Editing a nanobody against a MoaD/ThiS family protein

The starting design was a 121-residue nanobody: QVQLQESGGGLEQPGGSLRLSCATSGVILSRYATGWYRQAPGKQRELVATFLRGGYELYADFVEGRFTISRDNAKNTVYLQMNGLRPEDTAVYYCHAFRYDRRTGETTEYWGQGTQVTVSS

Its target was a MoaD/ThiS family protein from the TACK group: MAESRVEVEFTGPFREVCKCRSFSLNVVEISLLDLVNELGNRFGEAFGRRLGLDNGRYDGEAATVIVNGIVVEGSKLKEKVVKSGDRVVFAPSLAGGG

Backbone model:
Amino acid sequence: MAESRVEVEFTGPFREVCKCRSFSLNVVEISLLDLVNELGNRFGEAFGRRLGLDNGRYDGEAATVIVNGIVVEGSKLKEKVVKSGDRVVFAPSLAGGG
Amino acid sequence: QVQLQESGGGLEQPGGSLRLSCATSGVILSRYATGWYRQAPGKQRELVATFLRGGYELYADFVEGRFTISRDNAKNTVYLQMNGLRPEDTAVYYCHAFRYDRRTGETTEYWGQGTQVTVSS
């Protein structure tokens, strides 16, 4: 039970939106899209806006979502499965785009 | 009017246990991200543990496996089992129910009045 955990870390503006540095989620596996949707439902419009979330995709110019140190493309949320023991990081965009 | 009713707070010794309850008759809590925040004097209110709308359990790092959130949907009640209590767990604990409707942009949020948990040094 306690062994079935995904760790979620918030950096930059995501810490302010979520009021925490990190959480654990008790789950064996979850798609990254489902995780993002659950967090949006919990933290509201500010979370989704920070990601540039639209139609199941996130905006890589607004944010970066990282699973076990590997960036997940904004169009790949549904296809990426996050498993127990994985670490998901929500961060500001990598480039100084704008 | 919706009233979230917390109970189960009190004074405990380090290493002790408490079980907090949150109930209401005004809304169906399982349709909300329902859980617990806490606020110690001079600190910001912080999330402790919550059910997400899809039923997943989310725990703050400082919980370190000591607290377990649970619910009884038939009783429309959410619980926080707090084990291994430490003096730094001393705070007012608030029940919180939150729902964001992506279709309409509407936010619905309810807070309880809080219940004091005090862990002696």

Residues are numbered sequentially along each chain, not by an antibody scheme. Nothing was measured in a laboratory: every structure and outcome was a computed prediction.

The nanobody sat across a strand and a helix of the target. Its CDR2 residues Glu57 and Tyr59 paired backbone to backbone with target Asn26 and Ser24, while Leu47, Tyr56 and Leu58 covered a hydrophobic target patch around Phe23 and Leu25. On the helix, target Arg42 was surrounded by binder Ala33, Tyr37, Thr50, Leu52, His96 and Phe98, and target Glu38 hydrogen-bonded to the CDR2 backbone.

Variant 1. The predicted outcome of alanine in place of Arg102 was a loss of engagement with the target. This CDR3 arginine had only grazed target Asn37, Gly40 and Asn41, yet the variant could not be placed reliably. Such faint contacts do not explain the loss.

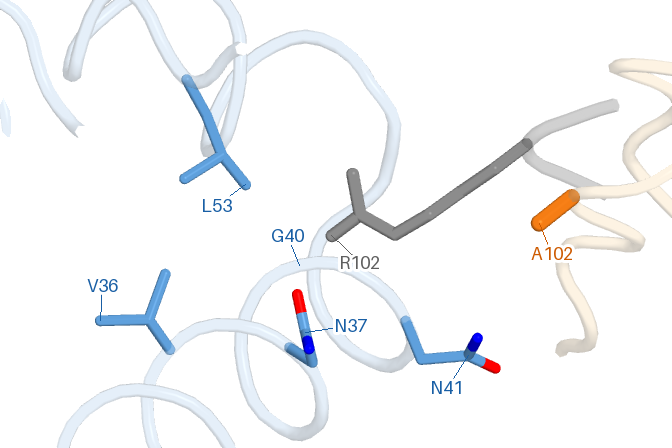
Alanine (orange) in place of Arg102 (gray), with target residues including Asn37, Gly40 and Asn41 in blue. Only one of the repeated predictions is pictured each time, with dashes for its possible hydrogen bonds; some don't hold up in repeat predictions, and the text doesn't count them.

Variant 2. With alanine in place of Arg53, histidine in place of Tyr56 and glycine in place of Arg102, the binder's modelled hold loosened. In CDR2, position 53 lost its backbone hydrogen bond to target Glu38 and its contact with target Asn41. His56 kept target Leu25 and Val27 but no longer reached Ile30 or Glu38, and Gly102 made no lasting contact. No single edit could be blamed.

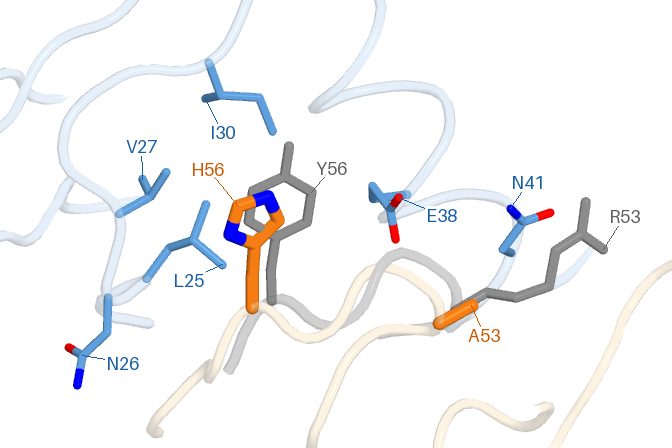
Histidine in place of Tyr56 and alanine in place of Arg53, with target Leu25, Val27, Ile30, Glu38 and Asn41.

Variant 3. Serine in place of Leu29 diminished predicted affinity versus the incumbent, still the starting design. This CDR1 leucine had no consistent contact with the target, and the variant's pose was uncertain. The leucine may have supported its own loop, but the interface offered no explanation.

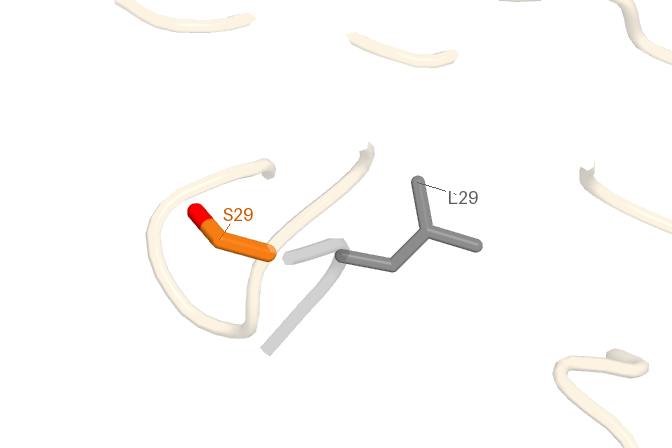
Serine in place of Leu29, with no target residue near enough to draw.

Variant 4. Isoleucine in place of Leu52 was predicted to make the nanobody bind far worse. The CDR2 leucine had rested against target Glu38 and Arg42, whereas the variant found no dependable pose. The two side chains are equal in size, so branching next to the backbone probably fitted poorly.

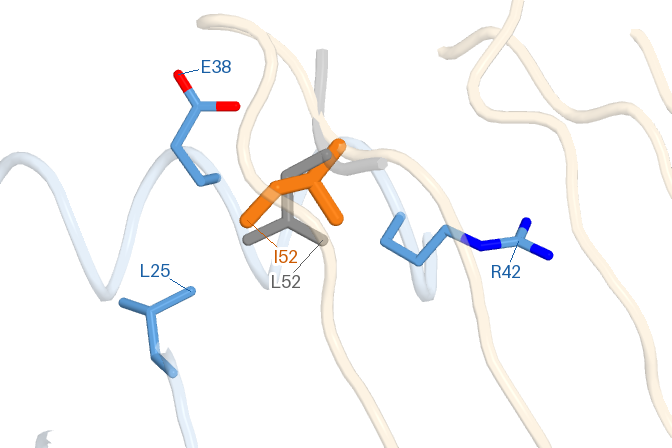
Isoleucine in place of Leu52, with target Leu25, Glu38 and Arg42.

Variant 5. The binder received aspartate in place of Thr50, tyrosine in place of Leu58 and asparagine in place of Tyr100. What followed was a large impairment of computed binding. The old residues had touched, respectively, target Arg42, the Phe23 and Leu25 patch, and Gly44 and Glu45. With all three regions altered, no convincing complex emerged, although aspartate can in principle pair with arginine.

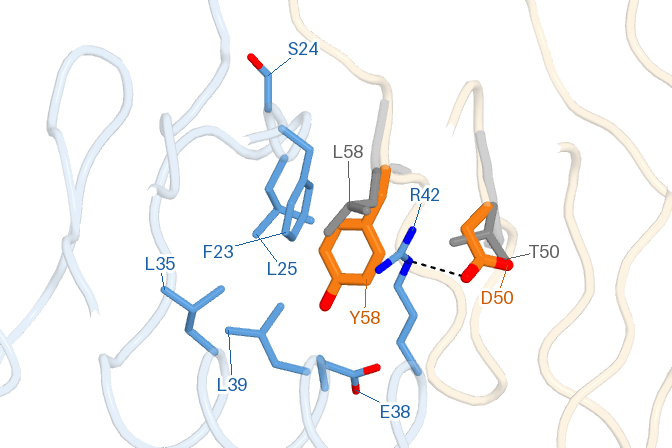
Tyrosine in place of Leu58 and aspartate in place of Thr50, with target Phe23, Leu25 and Arg42.

Variant 6. With proline in place of Arg102, the binder was predicted to outbind the incumbent, and the edit was carried forward. The arginine's glancing contacts with the target helix disappeared, and proline made no steady ones. Since alanine had done worse here, the gain may have come from proline's ring restricting the CDR3 backbone.

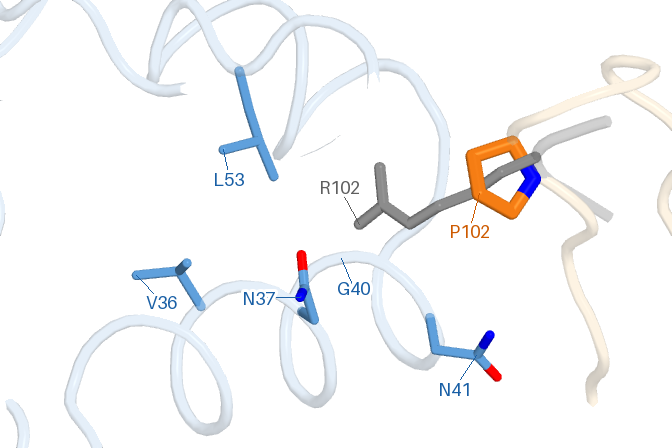
Proline in place of Arg102, with target Asn37, Gly40 and Asn41.

Variant 7. The predicted outcome of asparagine in place of Gly54, glutamine in place of Glu57 and arginine in place of Tyr100 was a large loss of engagement. Gly54 had hydrogen-bonded to target Glu38, Glu57 had held target Asn26, and Tyr100 had lain on target Gly44 and Glu45. The variant gave no trustworthy pose, and the edits' effects could not be separated.

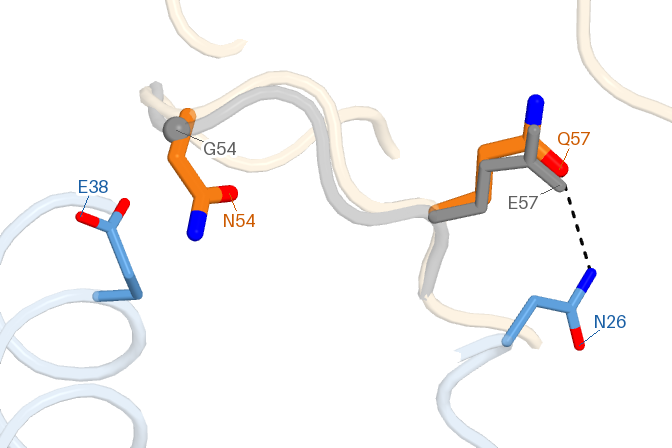
Glutamine in place of Glu57 and asparagine in place of Gly54, with target Asn26 and Glu38.

Variant 8. With leucine in place of Tyr100, the modelled hold loosened. The CDR3 tyrosine had packed against target Gly44 and Glu45, while leucine merely brushed target Gly40, Asn41 and Glu45. A flat ring probably suited the exposed backbone at a glycine better.

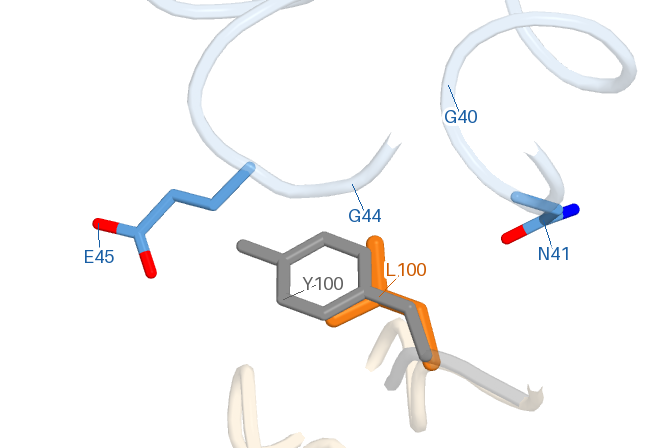
Leucine in place of Tyr100, with target Gly40, Asn41, Gly44 and Glu45.

Variant 9. Aspartate in place of Thr50, lysine in place of Leu52 and aspartate in place of Phe98 greatly diminished predicted affinity. All three original residues had packed around target Arg42, and the variant could not be docked with confidence. Burying new charges there probably cost more in lost hydration than any salt bridge could repay.

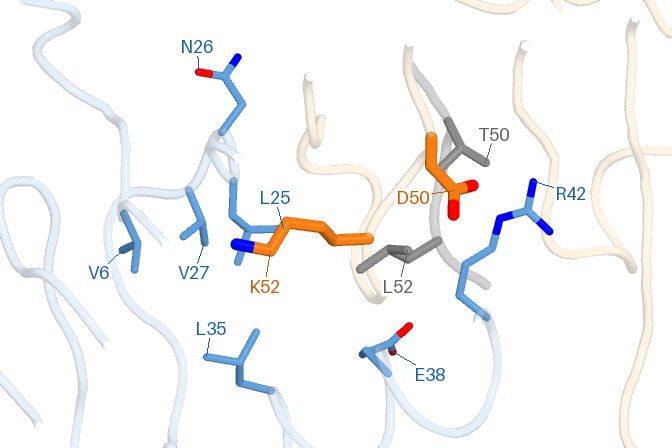
Lysine in place of Leu52 and aspartate in place of Thr50, laid onto the earlier design's pose, with target Leu25, Glu38 and Arg42.

Variant 10. Asparagine in place of Tyr100, now alone, was predicted to make binding far worse. Packing on target Gly44 and Glu45 gave way to a faint touch on target Asn41. A short polar side chain apparently could not replace the ring's broad surface, which may also have contributed to the result of variant 5.

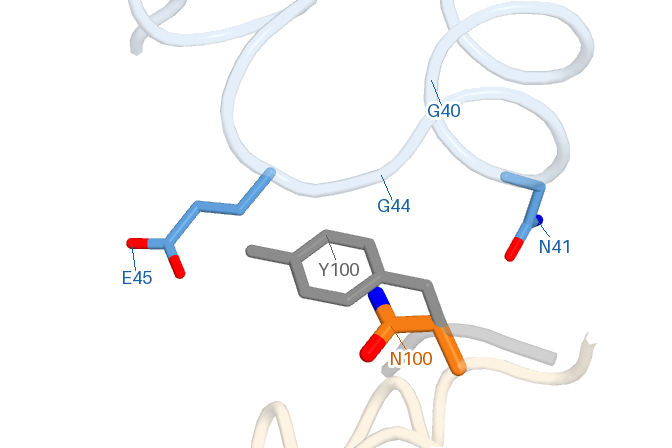
Asparagine in place of Tyr100, with target Asn41, Gly44 and Glu45.

Variant 11. The binder took valine in place of Tyr100, and computed binding was impaired. Valine left target Gly44 and Glu45 and only skimmed Gly40 and Asn41. Farther away, binder Leu58 lost target Leu25, binder Ala60 lost target Phe23, and binder Asp61 approached the like-charged target Glu7, suggesting a shift of the whole pose.

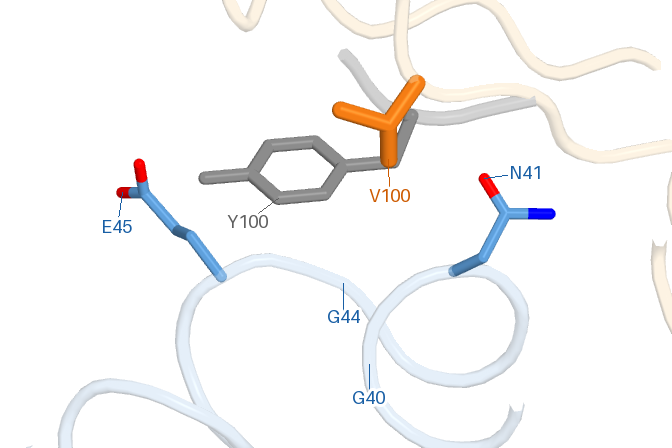
Valine in place of Tyr100, with target Gly40, Asn41, Gly44 and Glu45.

Variant 12. With histidine in place of Tyr56 as its only edit, the binder was expected to underperform the incumbent. Histidine again kept target Leu25 and Val27 while losing Ile30 and Glu38. Its smaller, more polar ring was probably a poorer partner for this largely hydrophobic patch.

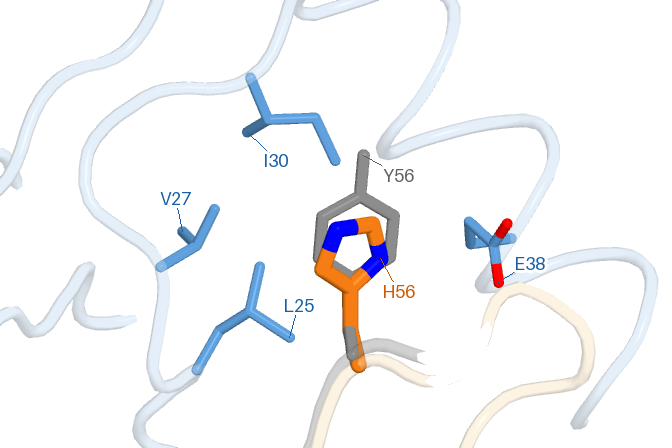
Histidine in place of Tyr56, with target Leu25, Val27, Ile30 and Glu38.

Variant 13. The predicted outcome of leucine in place of Thr50 was a large loss of engagement. In the incumbent, this CDR2 threonine both touched and hydrogen-bonded to target Arg42; the variant had no reliable pose. Leucine lacks the hydroxyl and may also have crowded the arginine.

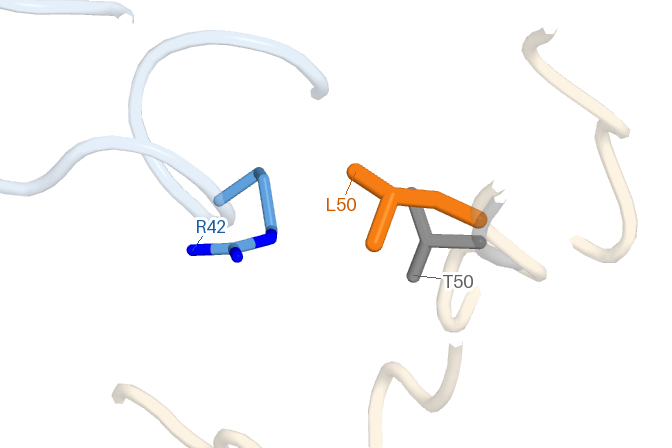
Leucine in place of Thr50, with target Arg42.

Variant 14. With valine in place of Leu52, the modelled hold loosened. Valine still met target Glu38 and Arg42, so the contacts alone did not explain the loss. Like isoleucine, it branches beside the backbone, which again pointed to shape.

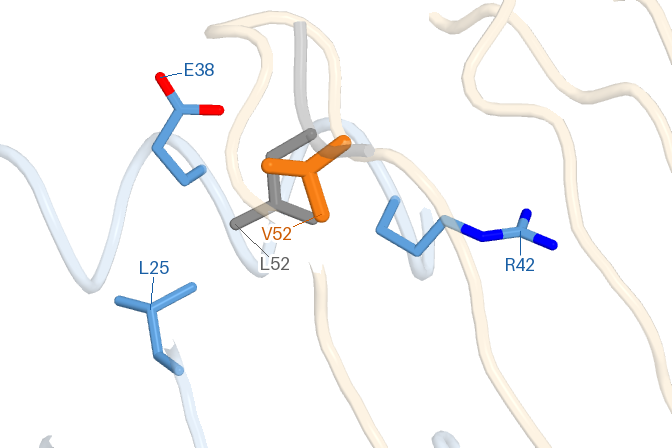
Valine in place of Leu52, with target Leu25, Glu38 and Arg42.

Variant 15. Methionine in place of Ala33 improved predicted affinity, and it joined Pro102 in the incumbent. The longer CDR1 side chain kept target Arg42 and also reached target Asn41. Binder Thr50 and His96 lost their hydrogen bonds to that arginine, and Thr50 its packing too, so methionine's flexible, nonpolar cover of the helix apparently outweighed those losses.

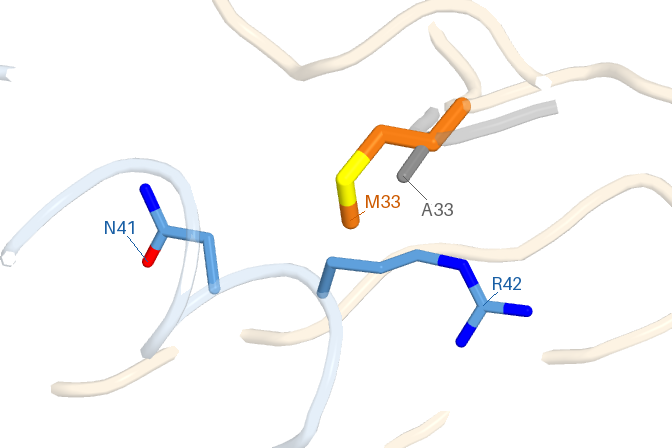
Methionine in place of Ala33, with target Asn41 and Arg42.

Variant 16. Phenylalanine in place of Leu52 was predicted to make the nanobody bind far worse. No credible pose was found, plausibly because the rigid ring was too bulky for leucine's space beside target Glu38 and Arg42.

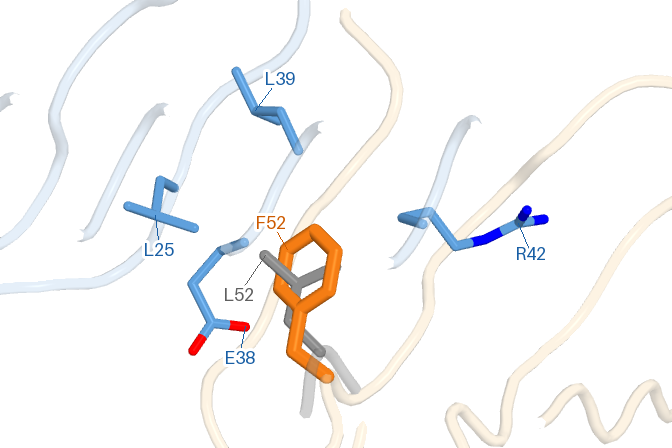
Phenylalanine in place of Leu52, laid onto the earlier design's pose, with target Leu25, Glu38, Leu39 and Arg42.

Variant 17. The binder received serine in place of Gly54, isoleucine in place of Tyr56 and leucine in place of Phe98. Computed binding was enhanced, and all three were kept. Ser54 retained the backbone hydrogen bond to target Glu38 and added one through its hydroxyl, a good partner for a carboxylate. Ile56 touched only target Leu25 and Val27, as histidine had, but with a wholly nonpolar surface. In CDR3, Leu98 preserved packing on target Arg42, while framework Ala60 lost target Phe23. No one edit could be credited with the gain.

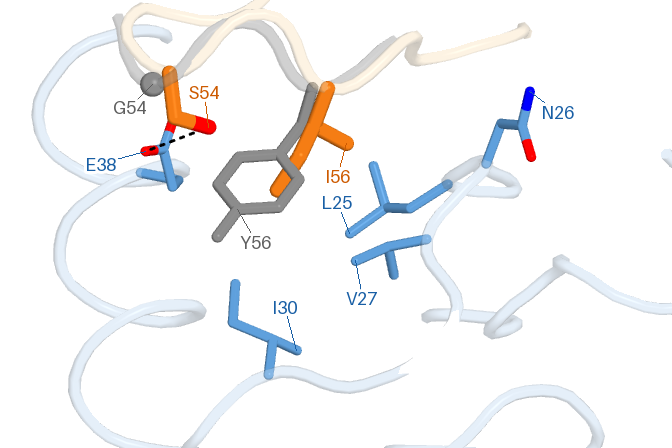
Isoleucine in place of Tyr56 and serine in place of Gly54, with target Leu25, Val27, Ile30 and Glu38.

Variant 18. With threonine in place of Glu57, the binder was predicted to underperform the new incumbent. Backbone pairing with target Asn26 survived, but the additional hydrogen bond and packing did not. Threonine was probably too short to supply them.

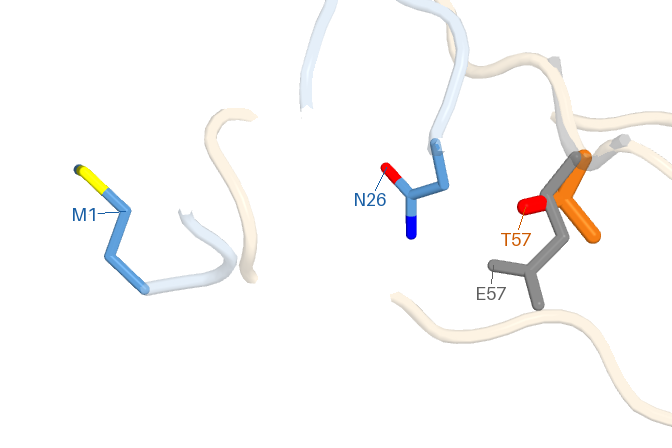
Threonine in place of Glu57, with target Met1 and Asn26.

Variant 19. The predicted outcome of phenylalanine in place of Leu52, tried on the updated incumbent, was a large loss of engagement. This time the ring could be placed, against target Leu25, Glu38 and Leu39, but it gave up target Arg42. The new hydrophobic contacts apparently did not make up for leucine's fit.

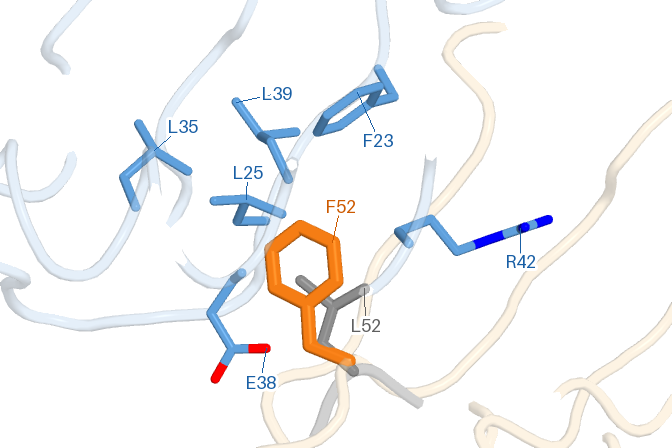
Phenylalanine in place of Leu52, with target Leu25, Glu38, Leu39 and Arg42.

The best design overall was variant 17, carrying Met33, Ser54, Ile56, Leu98 and Pro102. It was predicted to bind far better than the starting design, with a confidently modelled interface.

Its sequence was: QVQLQESGGGLEQPGGSLRLSCATSGVILSRYMTGWYRQAPGKQRELVATFLRSGIELYADFVEGRFTISRDNAKNTVYLQMNGLRPEDTAVYYCHALRYDPRTGETTEYWGQGTQVTVSS

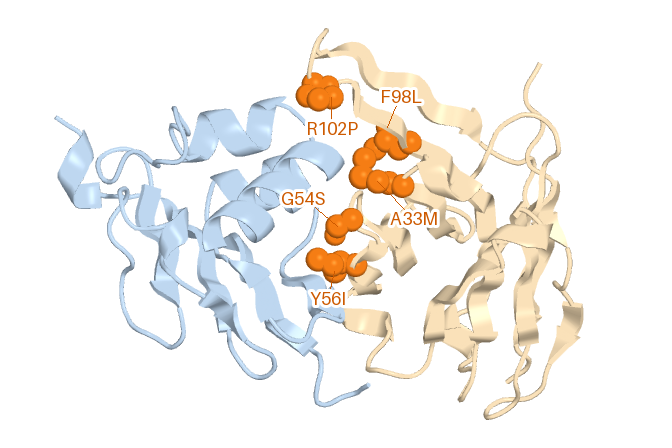
The final complex, with the target pale blue, the binder pale orange and side chains that differ from the start as orange spheres.

The predictions favored a binder that held both the target's helix and its strand. Around target Arg42, they favored leucine at binder position 52, methionine at 33 and the small, polar threonine at 50, with Tyr37 supplying a hydrogen bond and position 98 staying hydrophobic. Target Glu38 was met by the CDR2 backbone and, in the best design, a serine at 54. Along the strand, that design kept backbone pairing through Glu57 and Tyr59, the long polar side chain of Glu57, and nonpolar cover from positions 47, 56 and 58. In CDR3, tyrosine was preferred at 100 and proline at 102. The predictions argued against isoleucine, valine or phenylalanine at 52, leucine at 50, histidine at 56, threonine at 57, smaller residues at 100, serine at 29, and a cluster of new charges around target Arg42.